# A nanobody against transcription elongation factor GreA

A histidine, followed directly by two aspartates, marks a strand near the N-terminus of the target, transcription elongation factor GreA from Synergistota. The starting design, a nanobody, was modelled against this strand and nearby loops. All structures and effects on binding were computed rather than measured.

Target sequence: MSMQRTQHDDVILMTKEGYQKLRAELIKLRSDGRSEISKQLEEARSFGDLSENAEYHAAKEAQAKLEARIQFLESQLSKAKIIDNDQIDTSQVTLGTKVTLKDLDLNKEFTYVIVNSEETDPNNHRISVSSPVGQAIIGKAVGDEVIARAPRGIRRLKILRIEI

Starting nanobody: QVQLVESGGGLVQAGGSLRLSCAASESLSSFYWVGWFRQAPGPEREFVATILTRSGSAYYRNSVKGRFTISRDNAKNTVYLQMNNMKPEDTAVYYCAALELLSGSGTRARRYWGQGTQVTVSS

Modelled complex:
């Protein structure tokens, strides 16, 4: 009677572009990354005893970082749920929304797409939900005014539009 | 402790109609969306329809647009799927699903599933 049951799974929301980016990184690390580490370890072992401690330990550290990144990406991708445009709620700021903000101190408008922290691309106006601006505006609606506490100071922002 | 309970499945003739219900154990507003997926014999559940709980906007798989309508009754914590002009290819186990956004980053979520209800469309 294990029923019942609340069947559930935990998922990590991301855009399609973000998923594809992480998948491409994983493939490269599994192939090129592992090959490079194997060469570094082989070279470290070819040195005499005096140099082996430093160079071998550096290569082992690099290996550990590589494998940790691979495991992280495998976990993220296995739990990923790509946000379909058909499932984005534009009545509030959520992951995947395109948000136009007015900086009330500068009297200037900025537009950002809100993304997972692994998908951040400031050059293309994609900011993380975990950034100071992202955290201030997540869940807010058009017309709301918020305060974001950024490293360079406090920003007063008004949400002008939320779209896909 | 979230529970989703489907009802309303059964046997229907091609061209007929059925209405599915999904009763949630808590307020629909605790979820980002509630919706329906279906699984025919085969490997995966396919999206059928969702309704966003804040806006009420509804979204549909292309093959059911114009035939199926998702709706809700917030007072009863219930989401409905009205299925009209049913076809044999609509035969499947229909699952209610709901997505809860976990607090903090807004990037983590929990997706709940009901037990499913069988819908069979005979020709």
């Amino acid at each position: 009677m294990s029923m019942q049951r609340t069947q559930h799974d935990d998922v990590i929301l991301m855009t399609k572009e973000g998923y594809q980016k992480l998948r491409a990184e994983l493939i490269k690390l599994r192939s090129d990354g592992r090959s490079e580490i194997s060469k570094q370890l082989e070279e470290a072992r070819s040195f005499g005893d005096l140099s082996e401690n430093a160079e071998y330990h550096a290569a082992k550290e690099a290996q550990a970082k590589l494998e940790a990144r691979i495991q992280f990406l495998e976990s993220q991708l296995s739990k990923a749920k790509i946000i379909d445009n058909d499932q984005i709620d534009t009545s509030q700021v959520t992951l995947g929304t395109k948000v136009t903000l007015k900086d009330l101190d500068l009297n200037k408008e900025f537009t950002y797409v809100i993304v997972n922290s692994e998908e951040t691309d400031p050059n293309n106006h994609r900011i993380s939900v975990s950034s100071p601006v992202g955290q201030a505006i997540i869940g807010k609606a058009v017309g709301d005014e918020v305060i974001a506490r950024a490293p360079r100071g406090i920003r007063r922002l008004k949400i002008l539009r939320i779209e896909i | 402790q979230v529970q989703l309970v489907e009802s309303g499945g059964g046997l229907v003739q091609a061209g007929g109609s059925l209405r599915l219900s999904c009763a949630a154990s808590e307020s629909l507003s605790s979820f980002y969306w509630v919706g329906w997926f279906r699984q025919a014999p085969g490997p995966e559940r396919e999206f059928v329809a969702t309704i966003l709980t804040r806006s009420g906007s509804a979204y549909y798989r292309n093959s059911v647009k114009g035939r199926f309508t998702i709706s809700r009754d917030n007072a009863k914590n219930t989401v409905y799927l009205q299925m009209n002009n049913m076809k044999p290819e609509d035969t499947a186990v229909y699952y209610c699903a709901a997505l809860e956004l976990l607090s903090g980053s807004g990037t983590r979520a929990r997706r709940y599933w009901g037990q499913g209800t069988q819908v069979t469309v005979s020709s």

Numbering is sequential along each chain and follows no antibody scheme. The binder's CDR3 ran alongside the target strand, with T107, A109 and R111 making backbone hydrogen bonds to target L13, V11 and D9. CDR1 and CDR2 met the target loop around D89. Each round made substitutions in the running best binder and was compared with it.

## Round 1: Y112M

The Y112M variant, altered in CDR3, showed reduced predicted binding and was dropped. Methionine lay against target T6 and H8 as tyrosine had, but elsewhere binder Y32 lost its hydrogen bond to target T94. The local contacts did not explain the decline.

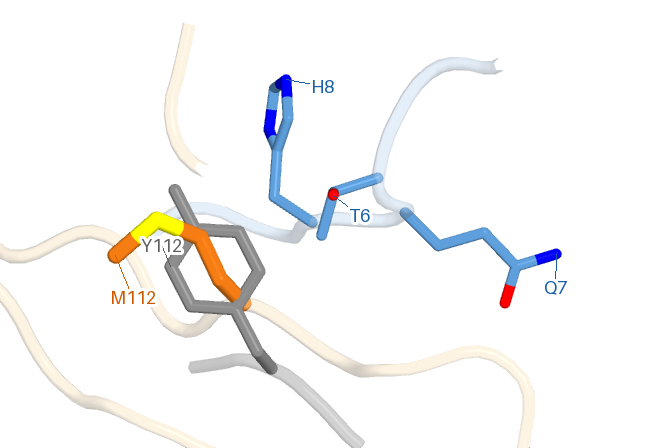
Y112M beside target T6, Q7 and H8, with the old side chain gray, the new one orange and target residues blue. Only one of the repeated predictions is pictured each time, with dashes for its possible hydrogen bonds; only those that persist from model to model count as bonds in the text.

## Round 2: L52F and R54K

Together, L52F and R54K in CDR2 were predicted to strengthen binding, and they formed the new running best. Phenylalanine kept leucine's contacts with target Q87 and D89 and added I88. Lysine retained a hydrogen bond to the target G139 backbone but gave up Q92. Binder S55 gained a hydrogen bond to target D89, and binder T107 reached target L95. Fuller nonpolar packing may have helped, though neither substitution was tested alone.

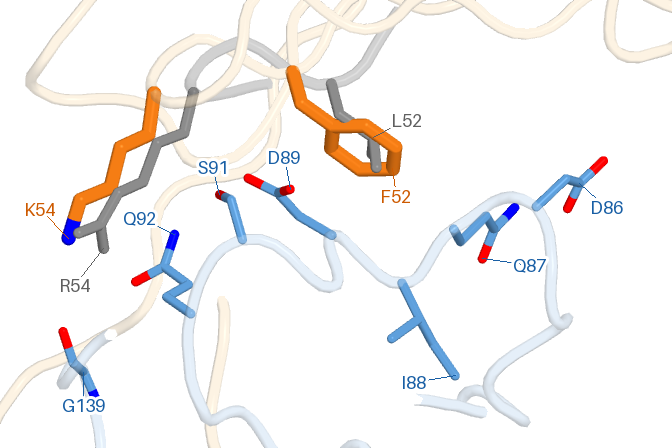
L52F and R54K with target D86 to D89, S91, Q92 and G139.

## Round 3: S55R, L101Y and G106P

Under S55R, L101Y and G106P, the modelled interface became neither stronger nor weaker, so the running best stood. In CDR2, arginine traded serine's hydrogen bond to target D89 for one to the S91 backbone. In CDR3, tyrosine settled against target L13 and hydrogen-bonded to T94, while proline firmed up a slight contact with target V129. The added contacts brought no net benefit.

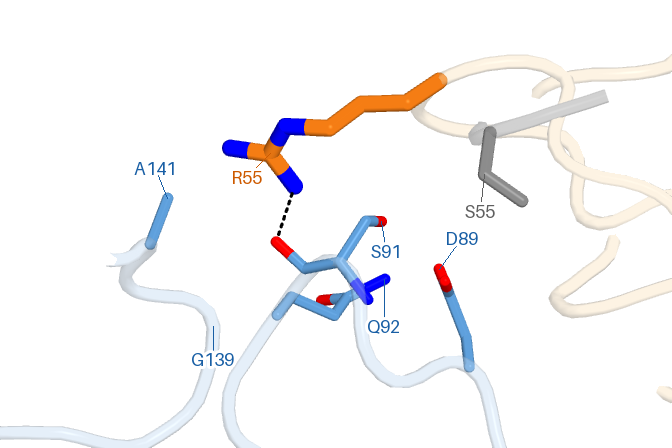
S55R with target D89, S91, Q92, G139 and A141.

## Round 4: Y32N and L101H

The variant with Y32N and L101H showed weaker computed binding and was discarded. In CDR1, tyrosine had rested against target D89 and T94 and hydrogen-bonded to the D89 backbone. The binder now took a different pose, with asparagine bonded to target E43 and histidine grazing that residue instead of L13. Removing the aromatic ring may have cost an anchor.

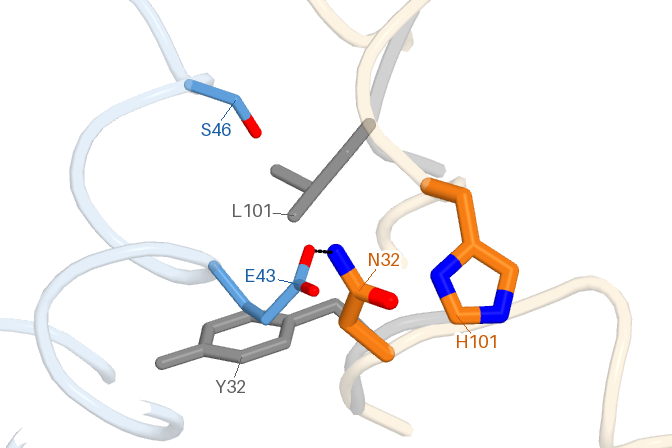
Y32N and L101H near target E43 and S46, with the old binder laid onto the new pose.

## Round 5: S55D, R110Y and R111H

S55D, R110Y and R111H were predicted to weaken binding greatly and were not kept. No reliable pose emerged. The CDR3 substitutions removed arginines that had formed salt bridges with target D10 and D9, while aspartate replaced a serine bonded to target D89. Each could have been unfavorable beside these acidic residues.

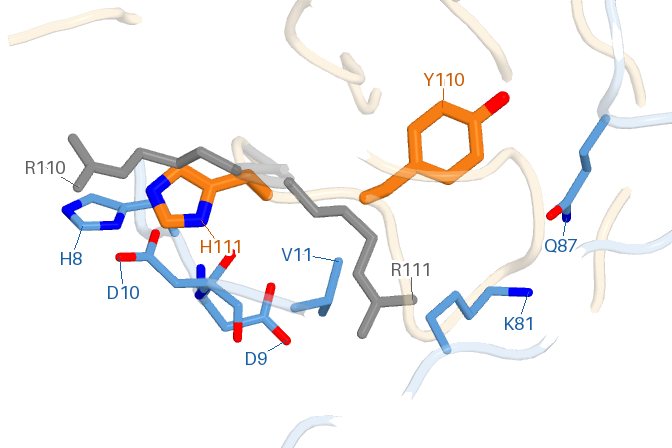
R110Y and R111H near target H8 to V11, K81 and Q87, with the variant laid onto the earlier pose.

## Round 6: R111E

Under R111E, the modelled interface became stronger, and the variant became the running best. Glutamate kept the backbone hydrogen bond to target D9 but replaced the salt bridge to that residue with one to target K81, against which it also lay. Pairing with the lysine apparently outweighed the like charge now close to D9. A side chain between opposite charges can have a better partner than the one it starts with.

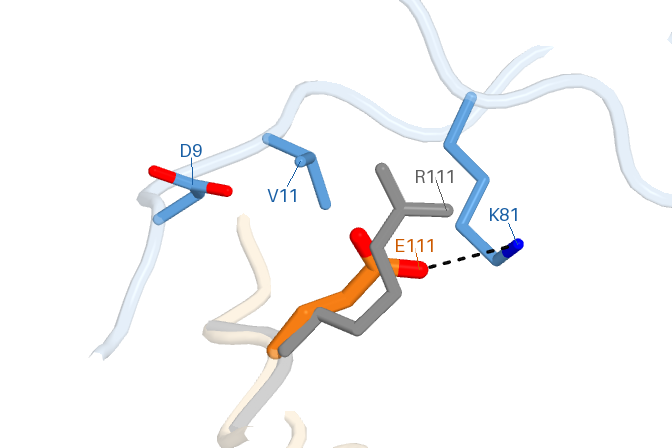
R111E with target D9, V11 and K81.

## Round 7: R108S, A109V and R110S

The R108S, A109V and R110S variant showed sharply reduced predicted binding and was rejected. It could not be placed with confidence. In the running best, these CDR3 positions had, respectively, brushed target V11, fitted against L13 and formed a salt bridge with D10. Crowding by valine or the loss of either arginine might have disturbed the strand pairing.

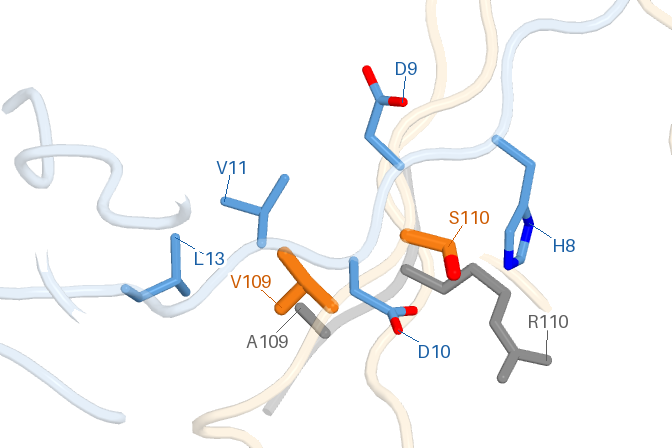
A109V and R110S with target H8 to V11 and L13.

## Round 8: Y32G, S105Y and Y112H

Y32G, S105Y and Y112H were predicted to weaken binding markedly, leaving the running best in place. Glycine made no lasting contact where tyrosine had met target D89 and T94. The new CDR3 tyrosine only skimmed target V129 and I138, and histidine only skimmed Q7 and H8. Binder L4 also lost its hold on target T6. Two well-seated rings had been exchanged for little.

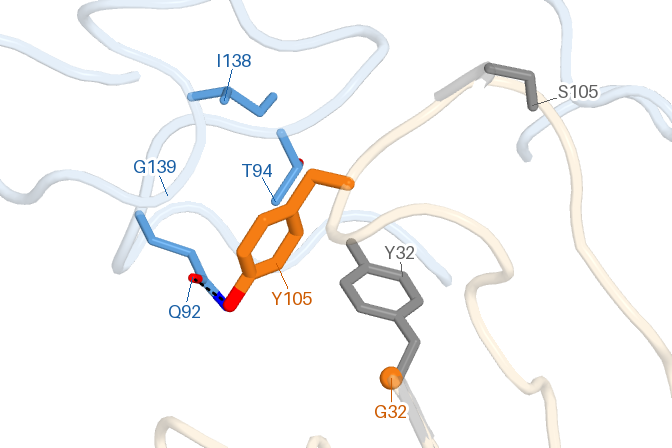
Y32G and S105Y near target Q92, T94, I138 and G139, with the old binder laid onto the new pose.

## Round 9: S105D

Under S105D, computed binding stayed about the same, and the substitution was not adopted. Serine had lightly touched target V129 and Q135, whereas aspartate sat against V129, and binder K54 gained a hydrogen bond to target Q92. A carboxylate would be expected to gain little from a nonpolar neighbor.

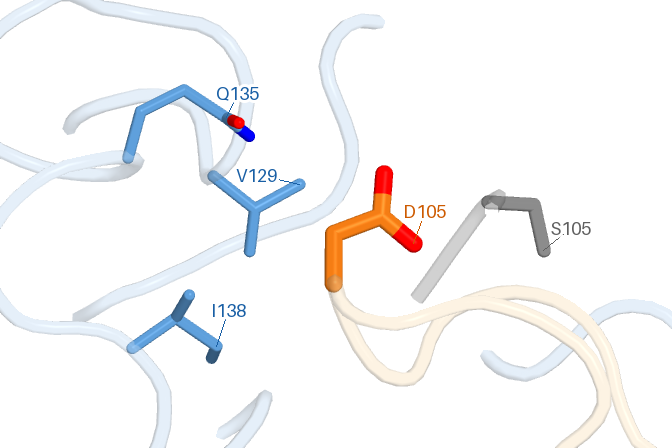
S105D with target V129, Q135 and I138, with the old binder laid onto the new pose.

## Round 10: Y32A, G104Q and T107R

The Y32A, G104Q and T107R variant showed far weaker predicted binding and was set aside. Its pose was uncertain. Alanine removed the CDR1 ring, and glutamine replaced a CDR3 glycine that had no stable target contact. Threonine had nestled among target L95, N116 and V129, a site probably ill suited to a long, charged arginine.

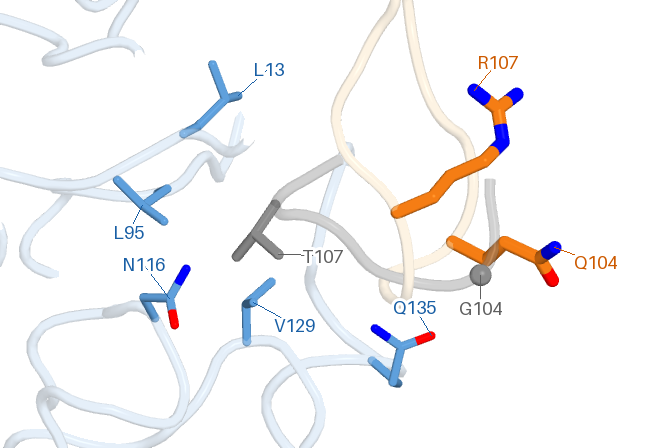
G104Q and T107R near target L13, L95, N116, V129 and Q135, with the variant laid onto the earlier pose.

## Round 11: F52I, S105D and Y112M

F52I, S105D and Y112M were predicted to strengthen binding, and all were carried into the running best. Isoleucine preserved the contacts with target Q87, I88 and D89, aspartate met V129, and methionine kept H8 but left T6. The binder's N-terminus gained contacts, Q1 and V2 with target H8 and Q3 with target T6, while binder S55 lost target D89 and binder T107 lost target V129.

In earlier backgrounds, Y112M alone had been unfavorable and S105D neutral. Isoleucine may have supplied the gain, or the substitutions may have acted together.

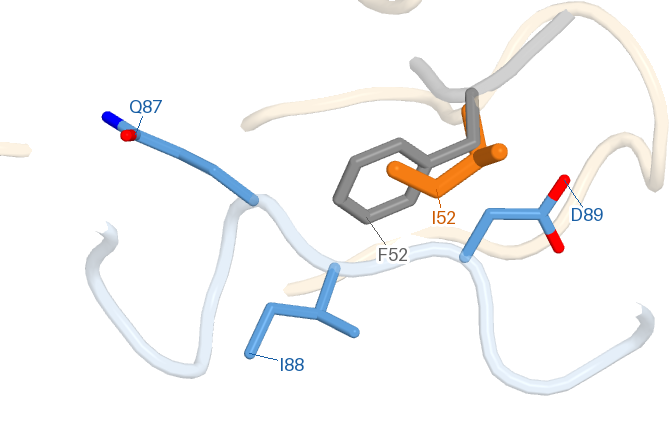
F52I with target Q87, I88 and D89.

## Round 12: T107M and A109L

Under T107M and A109L, predicted binding became much weaker, and the pair was dropped. No dependable pose was found. Both original residues had made backbone hydrogen bonds to the target strand, with their small side chains against target L95 and N116, and L13, respectively. Bulkier replacements plausibly pushed the strands apart.

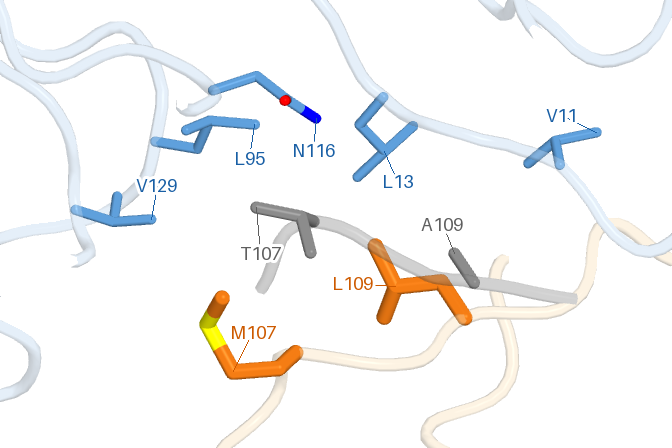
T107M and A109L near target V11, L13, L95, N116 and V129, with the variant laid onto the earlier pose.

## Round 13: I52L and T107S

The I52L and T107S variant showed greatly reduced computed binding and was not retained. Leucine lost target I88. Serine kept the backbone bond to target L13 but, lacking threonine's methyl group, lost L95. Binder F47, T50 and Y59 also lost contacts with target D86 and I88. Small changes of shape seemed to loosen a wider area, though their separate effects were unknown.

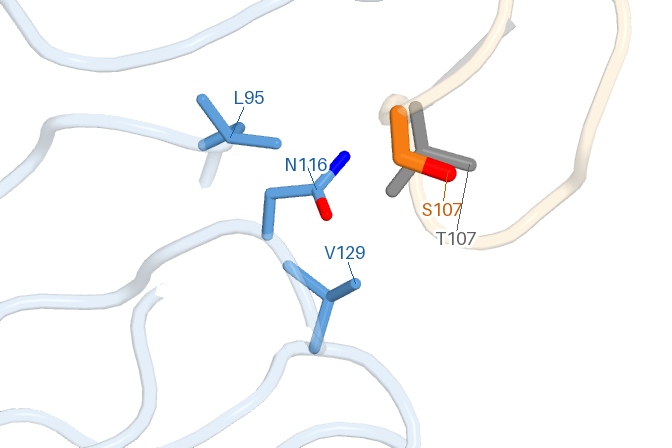
T107S with target L95, N116 and V129.

## Round 14: I52N

I52N was predicted to weaken binding, so isoleucine stayed. Asparagine hydrogen-bonded to the target Q87 backbone and still touched D89, but lost I88. Binder Y32 reached that isoleucine instead, and binder S55 regained its bond to target D89, while binder L99 lost target K81. The new polar contacts apparently did not make up for the lost packing.

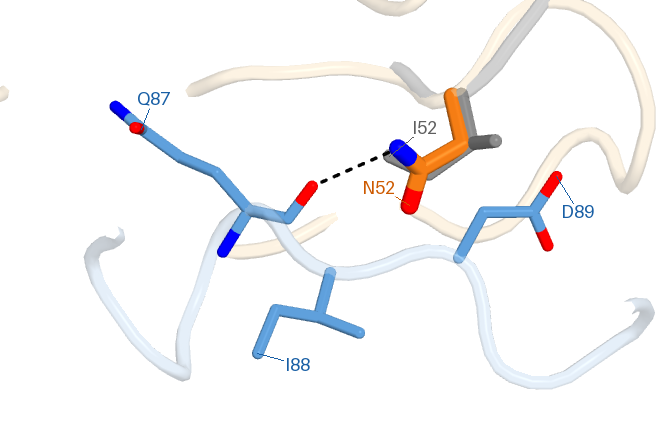
I52N with target Q87, I88 and D89.

## Round 15: K54R

Under K54R, the modelled interface was essentially as strong as before, and lysine was retained. Both side chains lay along target Q92 and hydrogen-bonded to it, suggesting that either long, basic residue would serve.

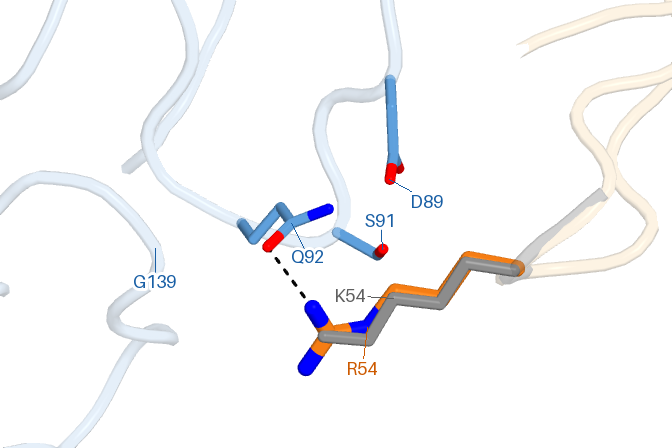
K54R with target D89, S91, Q92 and G139.

## Round 16: R108N

The R108N variant showed a steep fall in predicted binding and was discarded. It had no trustworthy pose, although arginine had made only glancing contact with target V11. The contacts did not explain so large an effect, which might reflect a role in shaping CDR3.

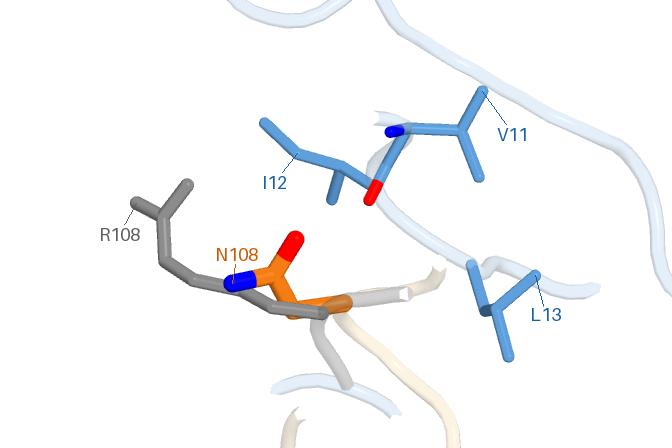
R108N near target V11, I12 and L13, with the variant laid onto the earlier pose.

## Round 17: L101R

L101R was predicted to weaken binding severely and was rejected. Leucine had just reached target L13, whereas arginine found no steady partner, and binder Y59 lost its hydrogen bond to the target I88 backbone. Since tyrosine had been tolerated in combination, charge seemed a likelier problem than size.

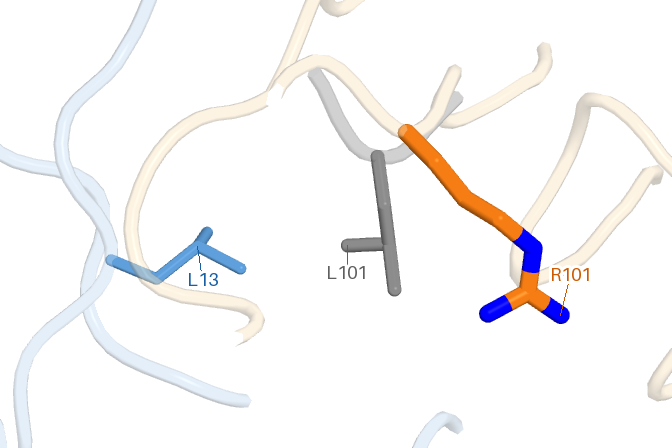
L101R beside target L13.

## Round 18: K54L, R110A and E111V

Under K54L, R110A and E111V, the computed interface became far weaker, and the running best stood. The pose could not be resolved with confidence. Nonpolar side chains could supply neither the hydrogen bond to target Q92 nor the salt bridges to D10 and K81, a likely combined cause.

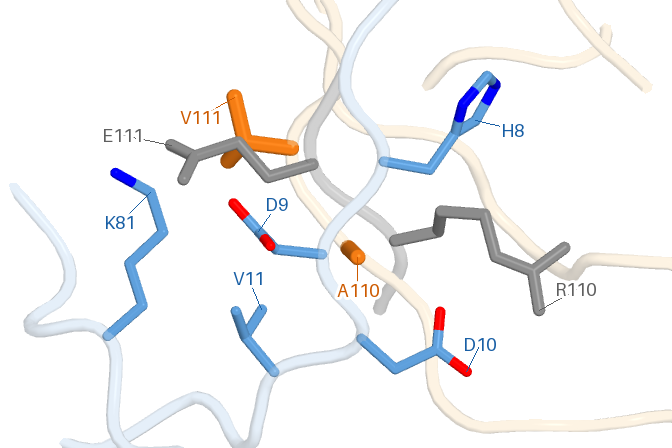
R110A and E111V near target H8 to V11 and K81, with the variant laid onto the earlier pose.

## What the predictions favor

The best design overall came from round 11 and differed from the start by L52I, R54K, S105D, R111E and Y112M. Its predicted binding was far better, and its interface was modelled with confidence.

Final nanobody: QVQLVESGGGLVQAGGSLRLSCAASESLSSFYWVGWFRQAPGPEREFVATIITKSGSAYYRNSVKGRFTISRDNAKNTVYLQMNNMKPEDTAVYYCAALELLSGDGTRAREMWGQGTQVTVSS

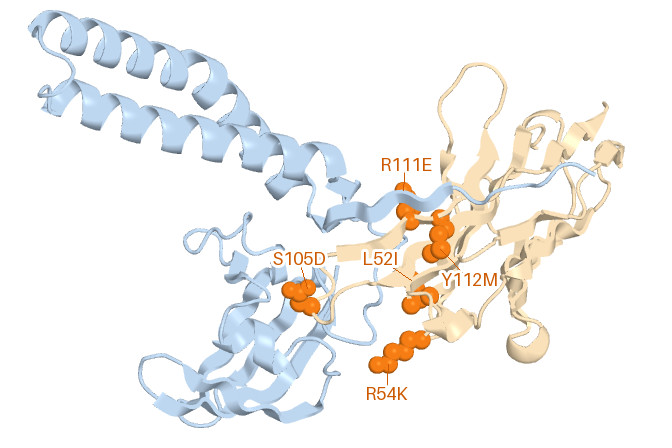
The final complex, with the target pale blue, the binder pale orange and side chains that differ from the start as orange spheres.

The predictions favor a CDR3 paired through its backbone with target D9, V11 and L13. Along it, they favor threonine at binder position 107 against target L95, alanine at 109 against L13, arginine at 110 for D10 and glutamate at 111 for K81. Only the last preference was isolated by a single substitution. Arginine at binder 108 and an uncharged, largely nonpolar residue at 101 are also worth keeping despite their slight contacts.

At the neighboring loop, they favor tyrosine at binder 32 against target D89 and T94, a nonpolar residue at 52 that reaches I88, and lysine or arginine at 54 for Q92. They argue against shrinking binder 32, making 52 polar, enlarging 107 and 109, placing arginine at 101 or stripping the charges from 110 and 111.